Designing a minibinder against a Gossypium RNase H type-1 domain-containing protein

Target sequence: MVDSYCGNLLDKLASKKWLKFNVCGIELEDRAGCGGVLRNLEGVARAIFSSAVIANDTEEAKISAVKIALEVFLAMNWKSNESLFIELCSLLAFSWCVNKVLRPWSLQTALAEIEIAKMKVGNVVFSLADKKGNDMAFSLAMASVNQT

Starting binder: MLTREEVKEKRIDFSDLDVSLLVFELEDGSIFIKSKDEALIVTPDDAKEIEFGGFRIEFELDEDRKPLAIKSVELIEEQ

Predicted starting complex, target first:
Amino acid sequence: MVDSYCGNLLDKLASKKWLKFNVCGIELEDRAGCGGVLRNLEGVARAIFSSAVIANDTEEAKISAVKIALEVFLAMNWKSNESLFIELCSLLAFSWCVNKVLRPWSLQTALAEIEIAKMKVGNVVFSLADKKGNDMAFSLAMASVNQT
Amino acid sequence: MLTREEVKEKRIDFSDLDVSLLVFELEDGSIFIKSKDEALIVTPDDAKEIEFGGFRIEFELDEDRKPLAIKSVELIEEQ
């Protein structure tokens, strides 16, 4: 088909194994939690996490979820230099991950740790979900808040 | 990916994380599952549904059983 002419050649030359981590961070009353689901290009869930975190608001919880996702990805010890999308549902948290100028002072330590982890992974791309996030990632975040 | 032996001997260090649940695939296709206090390695043949660490985890094991396919996860509530 005409539509795929340039894409087929470039994809073949730059082919990489991509994975996507859908992450969710929530804060409810005085508790915060994170959830994440790592999926391959076919949508198959290859890893999950649920983790309680200390966070002052929901956006800080979402940044914590990004940090945990990177740490989980590194711990899995992928040997073929897989590339990683991290997908968020928050425009604000997304903008902090991609634009250093916008970062609030209170999150500089966490975002610096994220930068270090990104360098260890090698190829990390942040993306913004175009609708409500992955139901599983949200359920995992809620589970960490509800498990006491 | 980590081998079964590496997980058993080295214990993945998540000491800075209060992990309620962590699940991922190992090199041989088995599944590592960790809660706060416990860890378990499950083979694909045995892993249709498991309860661990206060969670119920359902796996989809069709196809070649090779890729991990987590179908659902839910917190077990006391009745």

None of these binders has been made or assayed, so every structure and every effect on binding is a computed prediction.

1. The first round changes binder Leu68 to Gln and Ile70 to Phe, both in strand 6. Leu68 grazes target Val44, while Ile70 makes a main-chain hydrogen bond with target Ala45 and packs against Ala47 and Ile48. Predicted binding is weaker, and the starting design remains the reference. Gln68 rests on Val44 and Phe70 reaches target Met136, but the Ala45 bond disappears, perhaps because the ring displaces the backbone.

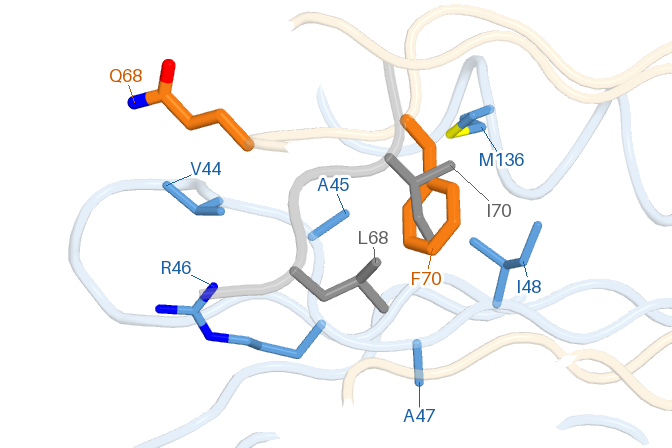
Ile70 to Phe and Leu68 to Gln beside target Val44 to Ile48 and Met136, with old side chains gray, new ones orange and target residues blue. Dashes in these pictures mark polar contacts in a single prediction; the text counts only contacts that most of the models share.

2. Ile70 to Val, alone, shortens the same side chain beside target Ala47 and Ile48. The replacement is predicted to be neutral and is not kept. Val70 meets target Ile48 and Met136 without the Ala45 bond, so losing that bond is unlikely to explain round 1 by itself.

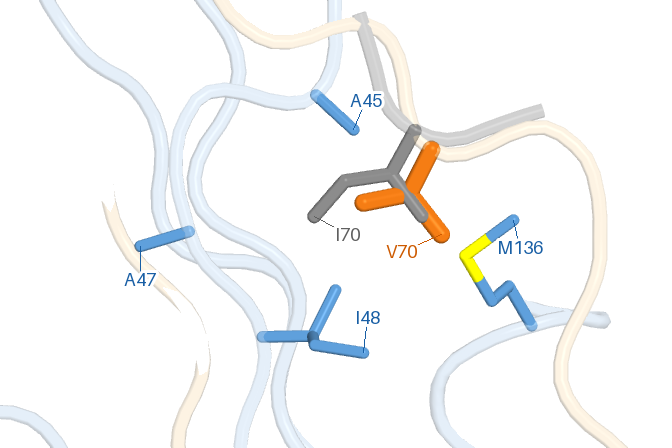
Ile70 to Val with target Ala45, Ala47, Ile48 and Met136.

3. Glu27 to Asp alters a loop residue brushing target Lys79, and Leu75 to Met a strand 6 residue lying against target Ala143, Asn146 and Gln147. The modelled interface is about as good as before, and the reference stands. Met75, also nonpolar, keeps the same partners. Asp27 has no lasting contact, and binder Gly53 loses its hydrogen bond to Gln147.

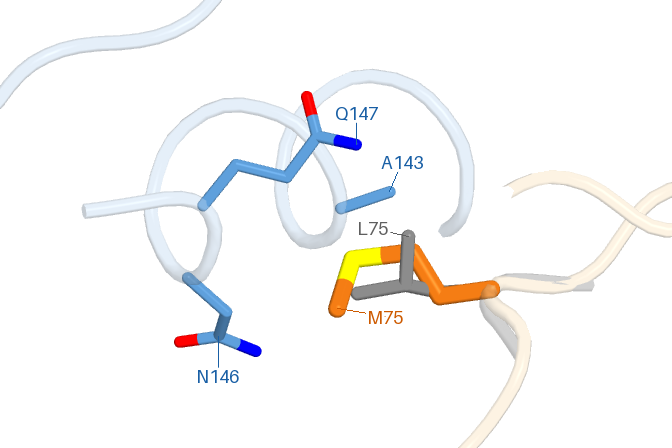
Leu75 to Met with target Ala143, Asn146 and Gln147.

4. Glu27 to Asp is now tried alone, at the fringe near target Lys79. It is expected neither to help nor to hurt, and is set aside. The shorter acid loses touch with the lysine, suggesting that this contact contributes little.

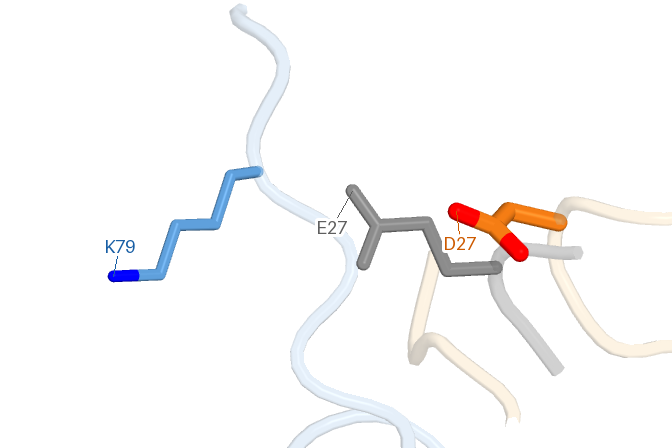
Glu27 to Asp with target Lys79.

5. Ser20 to Ala and Val23 to Gln both fall in strand 1, which pairs with a target strand. Ser20 bonds to the backbone of target Ser50 and to Gln147; Val23 bonds to the backbone of target Ile48 and packs against it. The pair is predicted to destabilize the complex severely and is dropped. Both new residues make only glancing contacts, with none of those bonds. Removing a hydroxyl and putting a long polar group beside Ile48 may together disturb the pairing.

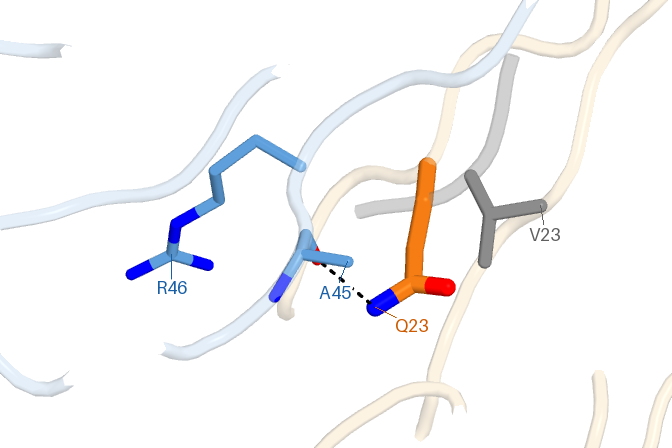
Val23 to Gln with target Ala45 and Arg46, the old binder superimposed on the new pose.

6. Phe14 to Met changes a helix residue resting on target Ala75, and Asp18 to Met a loop residue whose backbone bonds to target Ser51. Predicted binding is essentially unchanged, and neither is retained. Both contacts survive, plausibly because methionine remains nonpolar enough for Ala75 and the Ser51 bond needs no particular side chain. Binder Pro67 and Leu68 also engage target Arg46.

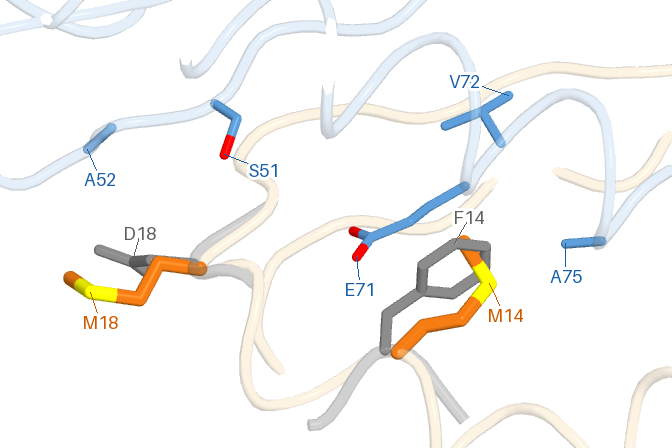
Asp18 to Met and Phe14 to Met with target Ser51, Ala52, Glu71, Val72 and Ala75.

7. Met1 to His alters the terminus, which bonds to the backbone of target Asn77 and touches Trp78, while Val23 to Tyr enlarges the residue over target Ile48. The modelled interface deteriorates, so the reference holds. His1 only skims the target. Tyr23 keeps its main-chain bond, but binder Ile70 loses target Ala45 and Ala47, and binder Val73 loses Ile48. The ring may crowd these neighbours, though His1 could share the blame.

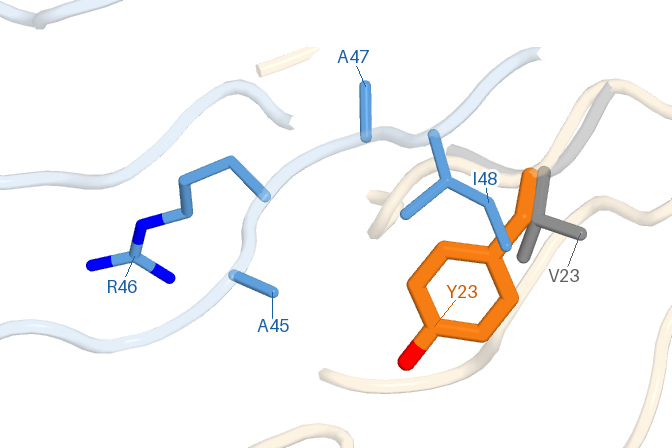
Val23 to Tyr with target Ala45, Arg46, Ala47 and Ile48.

8. Ser20 to Asn revisits the residue bonded to target Ser50 and Gln147, and Glu78 to Pro changes a loop position with no steady contact. Together they are predicted to be beneficial, and this design becomes the reference. Asn20 keeps both bonds, adds one to the backbone of target Ala52, and packs against Ser50 and Ser144. Its amide, able to donate and accept hydrogen bonds, is the likelier cause, although Pro78, still out of contact, is not tested separately.

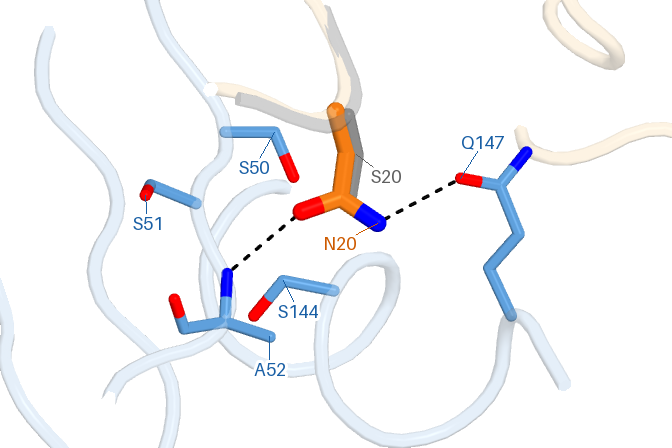
Ser20 to Asn with target Ser50, Ser51, Ala52, Ser144 and Gln147.

9. Lys10 to Arg exchanges positive residues at a helix position without a stable target partner. The predicted effect is neutral, and lysine stays. Arginine finds no partner either.

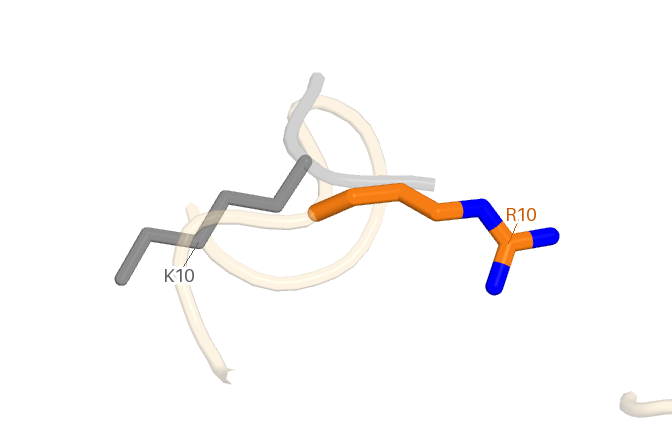
Lys10 to Arg, with no target residue near enough to draw.

10. Glu25 to Ile replaces a strand 1 acid that forms a salt bridge with target Arg46. The replacement is predicted to stabilize the complex and joins the reference. Ile25 packs against Arg46 and makes a main-chain hydrogen bond with it. Isoleucine favors strand geometry, so extended pairing probably outweighs the lost charge pair. Binder Met1 shifts from target Asn77 and Trp78 to Arg46, while binder Phe14 gains target Met76.

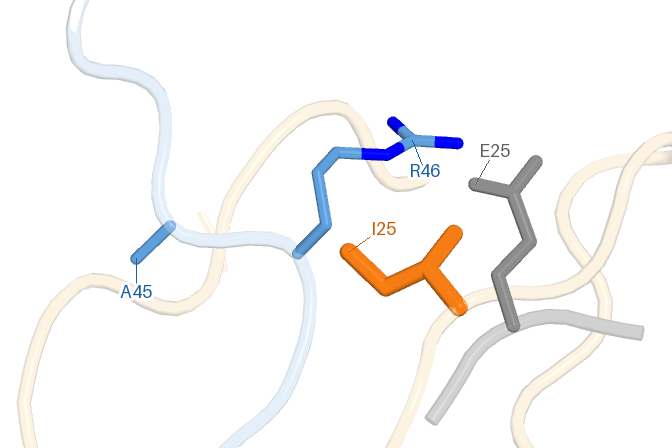
Glu25 to Ile with target Ala45 and Arg46.

11. Lys10 to Arg returns, now that the lysine leans on target Asn77. Predicted binding again hardly moves, and the reference is unchanged. Arg10 only brushes target Leu74, Ala75 and Trp78, consistent with a loosely held edge.

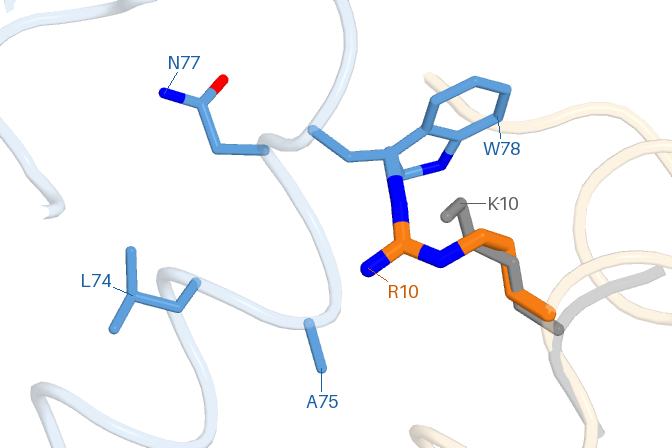
Lys10 to Arg with target Leu74, Ala75, Asn77 and Trp78.

12. This round combines Lys10 to Arg, Phe14 to Tyr and Phe24 to Leu. The old residues touch, respectively, target Asn77, Ala75 with Met76, and Ala47 with Met76. The combination is predicted to be neutral and is not adopted. Arg10 and Tyr14 have no persistent contacts, and Leu24 keeps only Met76. The contacts do not explain why these losses cost so little.

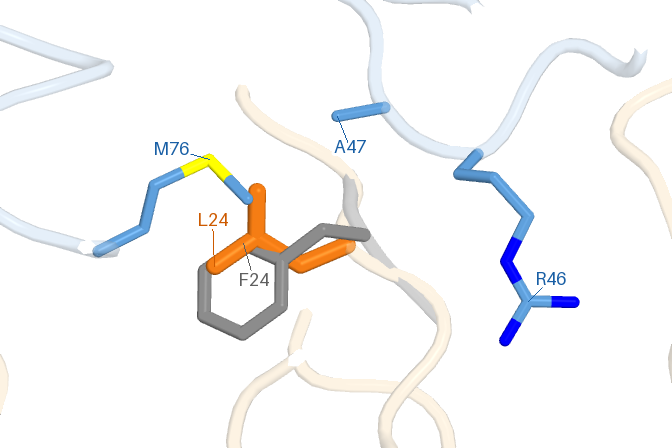
Phe24 to Leu with target Arg46, Ala47 and Met76.

13. Met1 to Trp and Ile25 to Asp change residues touching target Arg46, while Phe55 to Ser changes a strand 5 residue covering target Ser50, Ala143 and Gln147. Predicted binding is much weaker, and all are discarded. Trp1 still meets Arg46, and Asp25 keeps the main-chain bond and restores a salt bridge. Ser55, however, loses contact, and binder Ile70 loses its bond to target Ala45. The missing ring and aspartate's poor strand preference are both plausible causes.

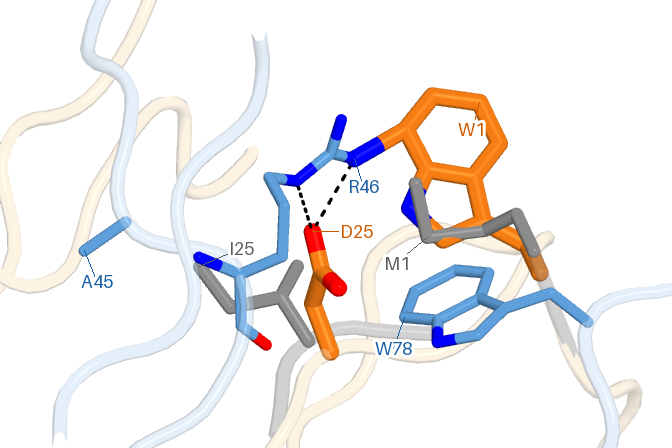
Met1 to Trp and Ile25 to Asp with target Ala45, Arg46 and Trp78.

14. Lys10 to Arg, beside target Asn77, is paired with Leu17 to Ile, in a loop against target Glu71, Val72 and Ala75. The modelled interface neither improves nor deteriorates, leaving the reference in place. Arg10 settles on target Trp78 and Ile17 retains only Val72, which may be nonpolar contact enough.

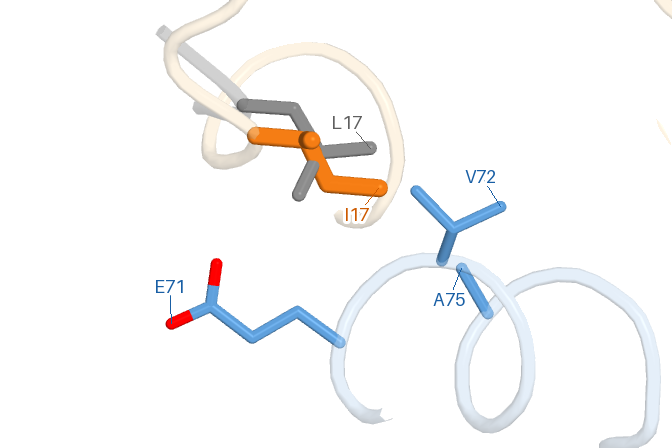
Leu17 to Ile with target Glu71, Val72 and Ala75.

15. Met1 to Tyr and Val19 to Leu alter residues resting on target Arg46 and Ser51, respectively. No appreciable change in binding is predicted, and neither is kept. Tyr1 stays on Arg46, Leu19 makes only light contacts, and binder Asp18 loses its Ser51 bond. A new contact between binder Glu6 and target Lys79 may compensate.

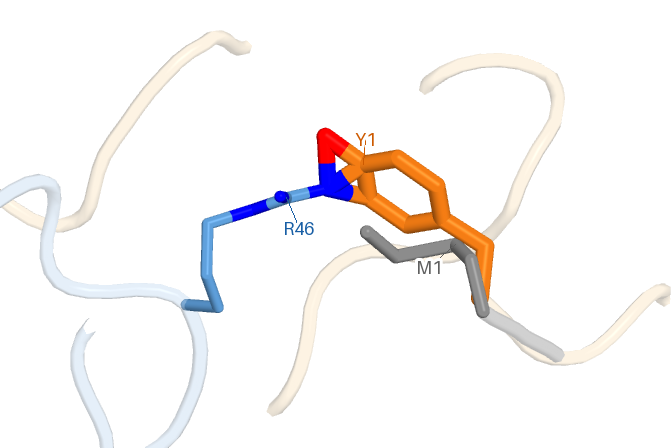
Met1 to Tyr with target Arg46.

16. The replacements are Leu21 to Ala, Phe55 to Tyr and Ile70 to Tyr. Leu21 pairs with the backbone of target Ser50, Phe55 covers Ser50, Ala143 and Gln147, and Ile70 bonds to Ala45 beside Ala47 and Ile48. The set is predicted to be strongly deleterious and is rejected. Ala21 keeps its bond, and Tyr55 bonds to Ser50 but leaves Ala143 and Gln147. Tyr70 reaches target Val37 and trades the Ala45 bond for one to Ala47. Rounds 13 and 1 make positions 55 and 70 suspects, but neither is isolated.

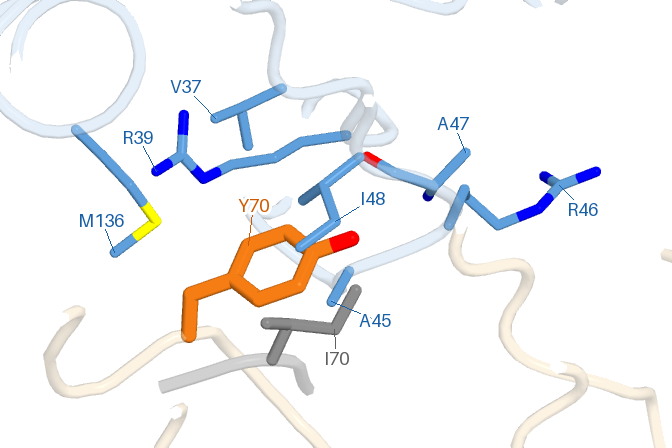
Ile70 to Tyr with target Val37, Arg39, Ala45 to Ile48 and Met136.

17. Met1 to Gly removes a side chain lying on target Arg46, and Ser72 to Lys lengthens one grazing target Met136. The pair is expected to make little difference and is not carried forward. Gly1 loses contact, Lys72 still only grazes, and binder Leu75 slips off target Ala143. The terminal side chain appears dispensable.

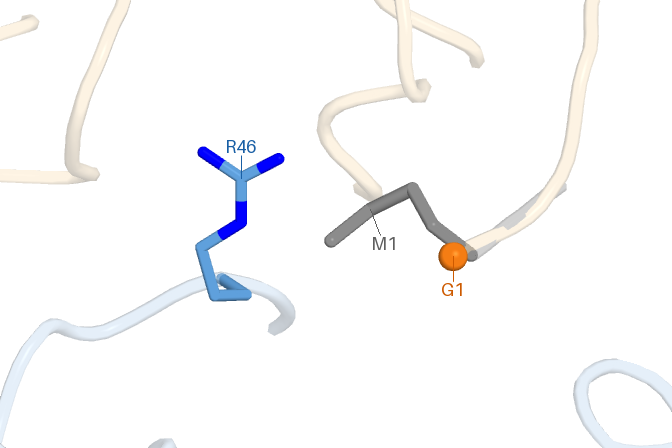
Met1 to Gly with target Arg46.

18. Val23 to Ala, Leu68 to Glu and Leu75 to Tyr come together. Val23 sits on target Ile48, the Leu68 backbone bonds to target Arg46, and Leu75 meets target Ala143, Asn146 and Gln147. The modelled interface improves, making this the reference. Ala23 preserves its bond and packing, Glu68 only skims target Val44 and Arg46, and Tyr75 covers Ala143 and Gln147. Binder Asn20 gains packing on Gln147, and Ile70 on target Ala45. A smaller residue 23 may let the chains settle closer, but the credit cannot be divided.

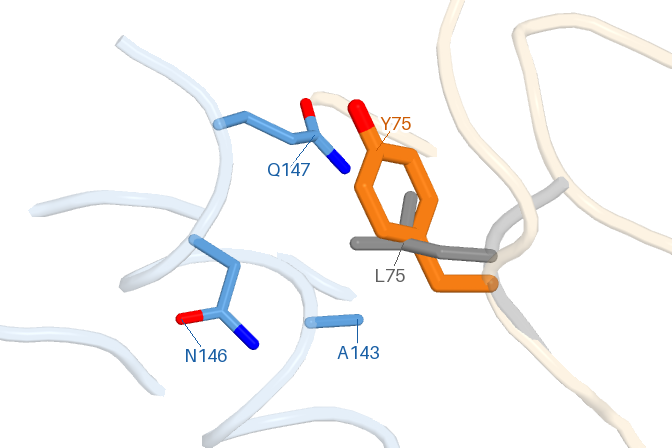
Leu75 to Tyr with target Ala143, Asn146 and Gln147.

19. Asp18 to Pro and Val19 to Ala change the loop residues that, respectively, bond to and pack against target Ser51. They are expected to hurt binding and are not retained. Pro18 keeps the bond and touches target Ile68, but Ala19 makes only faint contact, and binder Asn20 loses its hold on target Gln147. A stiffer, less well packed loop may misplace the asparagine.

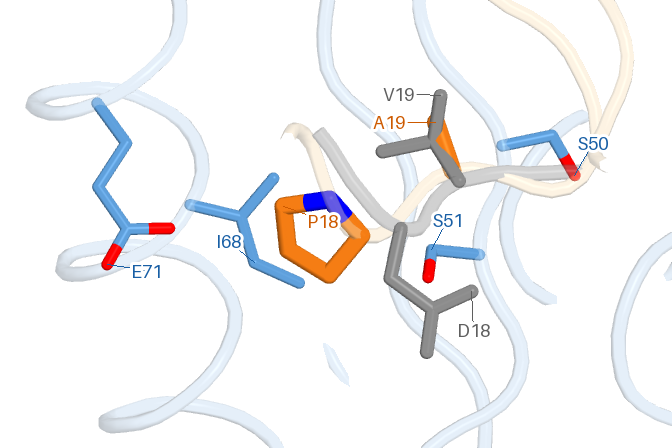
Asp18 to Pro and Val19 to Ala with target Ser50, Ser51, Ile68 and Glu71.

The best design is that of round 18, carrying Ser20 to Asn, Val23 to Ala, Glu25 to Ile, Leu68 to Glu, Leu75 to Tyr and Glu78 to Pro. Its predicted binding is far stronger than that of the starting binder, and its interface is modelled with confidence.

Final binder: MLTREEVKEKRIDFSDLDVNLLAFILEDGSIFIKSKDEALIVTPDDAKEIEFGGFRIEFELDEDRKPEAIKSVEYIEPQ

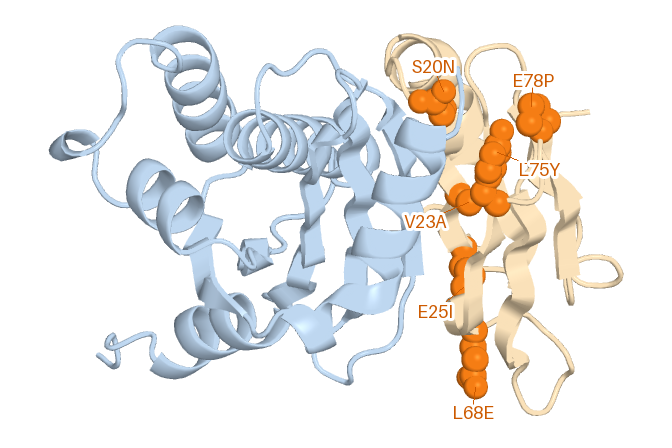
The final complex, with the target pale blue, the binder pale orange and side chains that differ from the start as orange spheres.

The predictions favor a binder whose residues 20 to 25 pair, backbone to backbone, with target Arg46 to Ser50. Along this strand they favor an amide at 20 to reach target Ala52 and Gln147, a small nonpolar residue at 23 over target Ile48, and isoleucine rather than an acid at 25, the only gain traced to a single replacement.

Around the strand, the favored designs have an aliphatic residue at 70, joined by Val73 on target Ile48, and Phe55 with leucine, methionine or tyrosine at 75 against target Ala143 and Gln147. Binder Phe14, Leu17, Leu22 and Phe24 cover the target helix bearing Val72, Ala75 and Met76, a side that tolerates several replacements. Positions 10 and 27 appear to matter little, as does position 1 once Ile25 is present.

The models discourage rings at 70, large side chains at 23, serine or tyrosine at 55, alanine at 20, and proline at 18 with alanine at 19. Each of these warnings rests on combined replacements, so none convicts a single residue.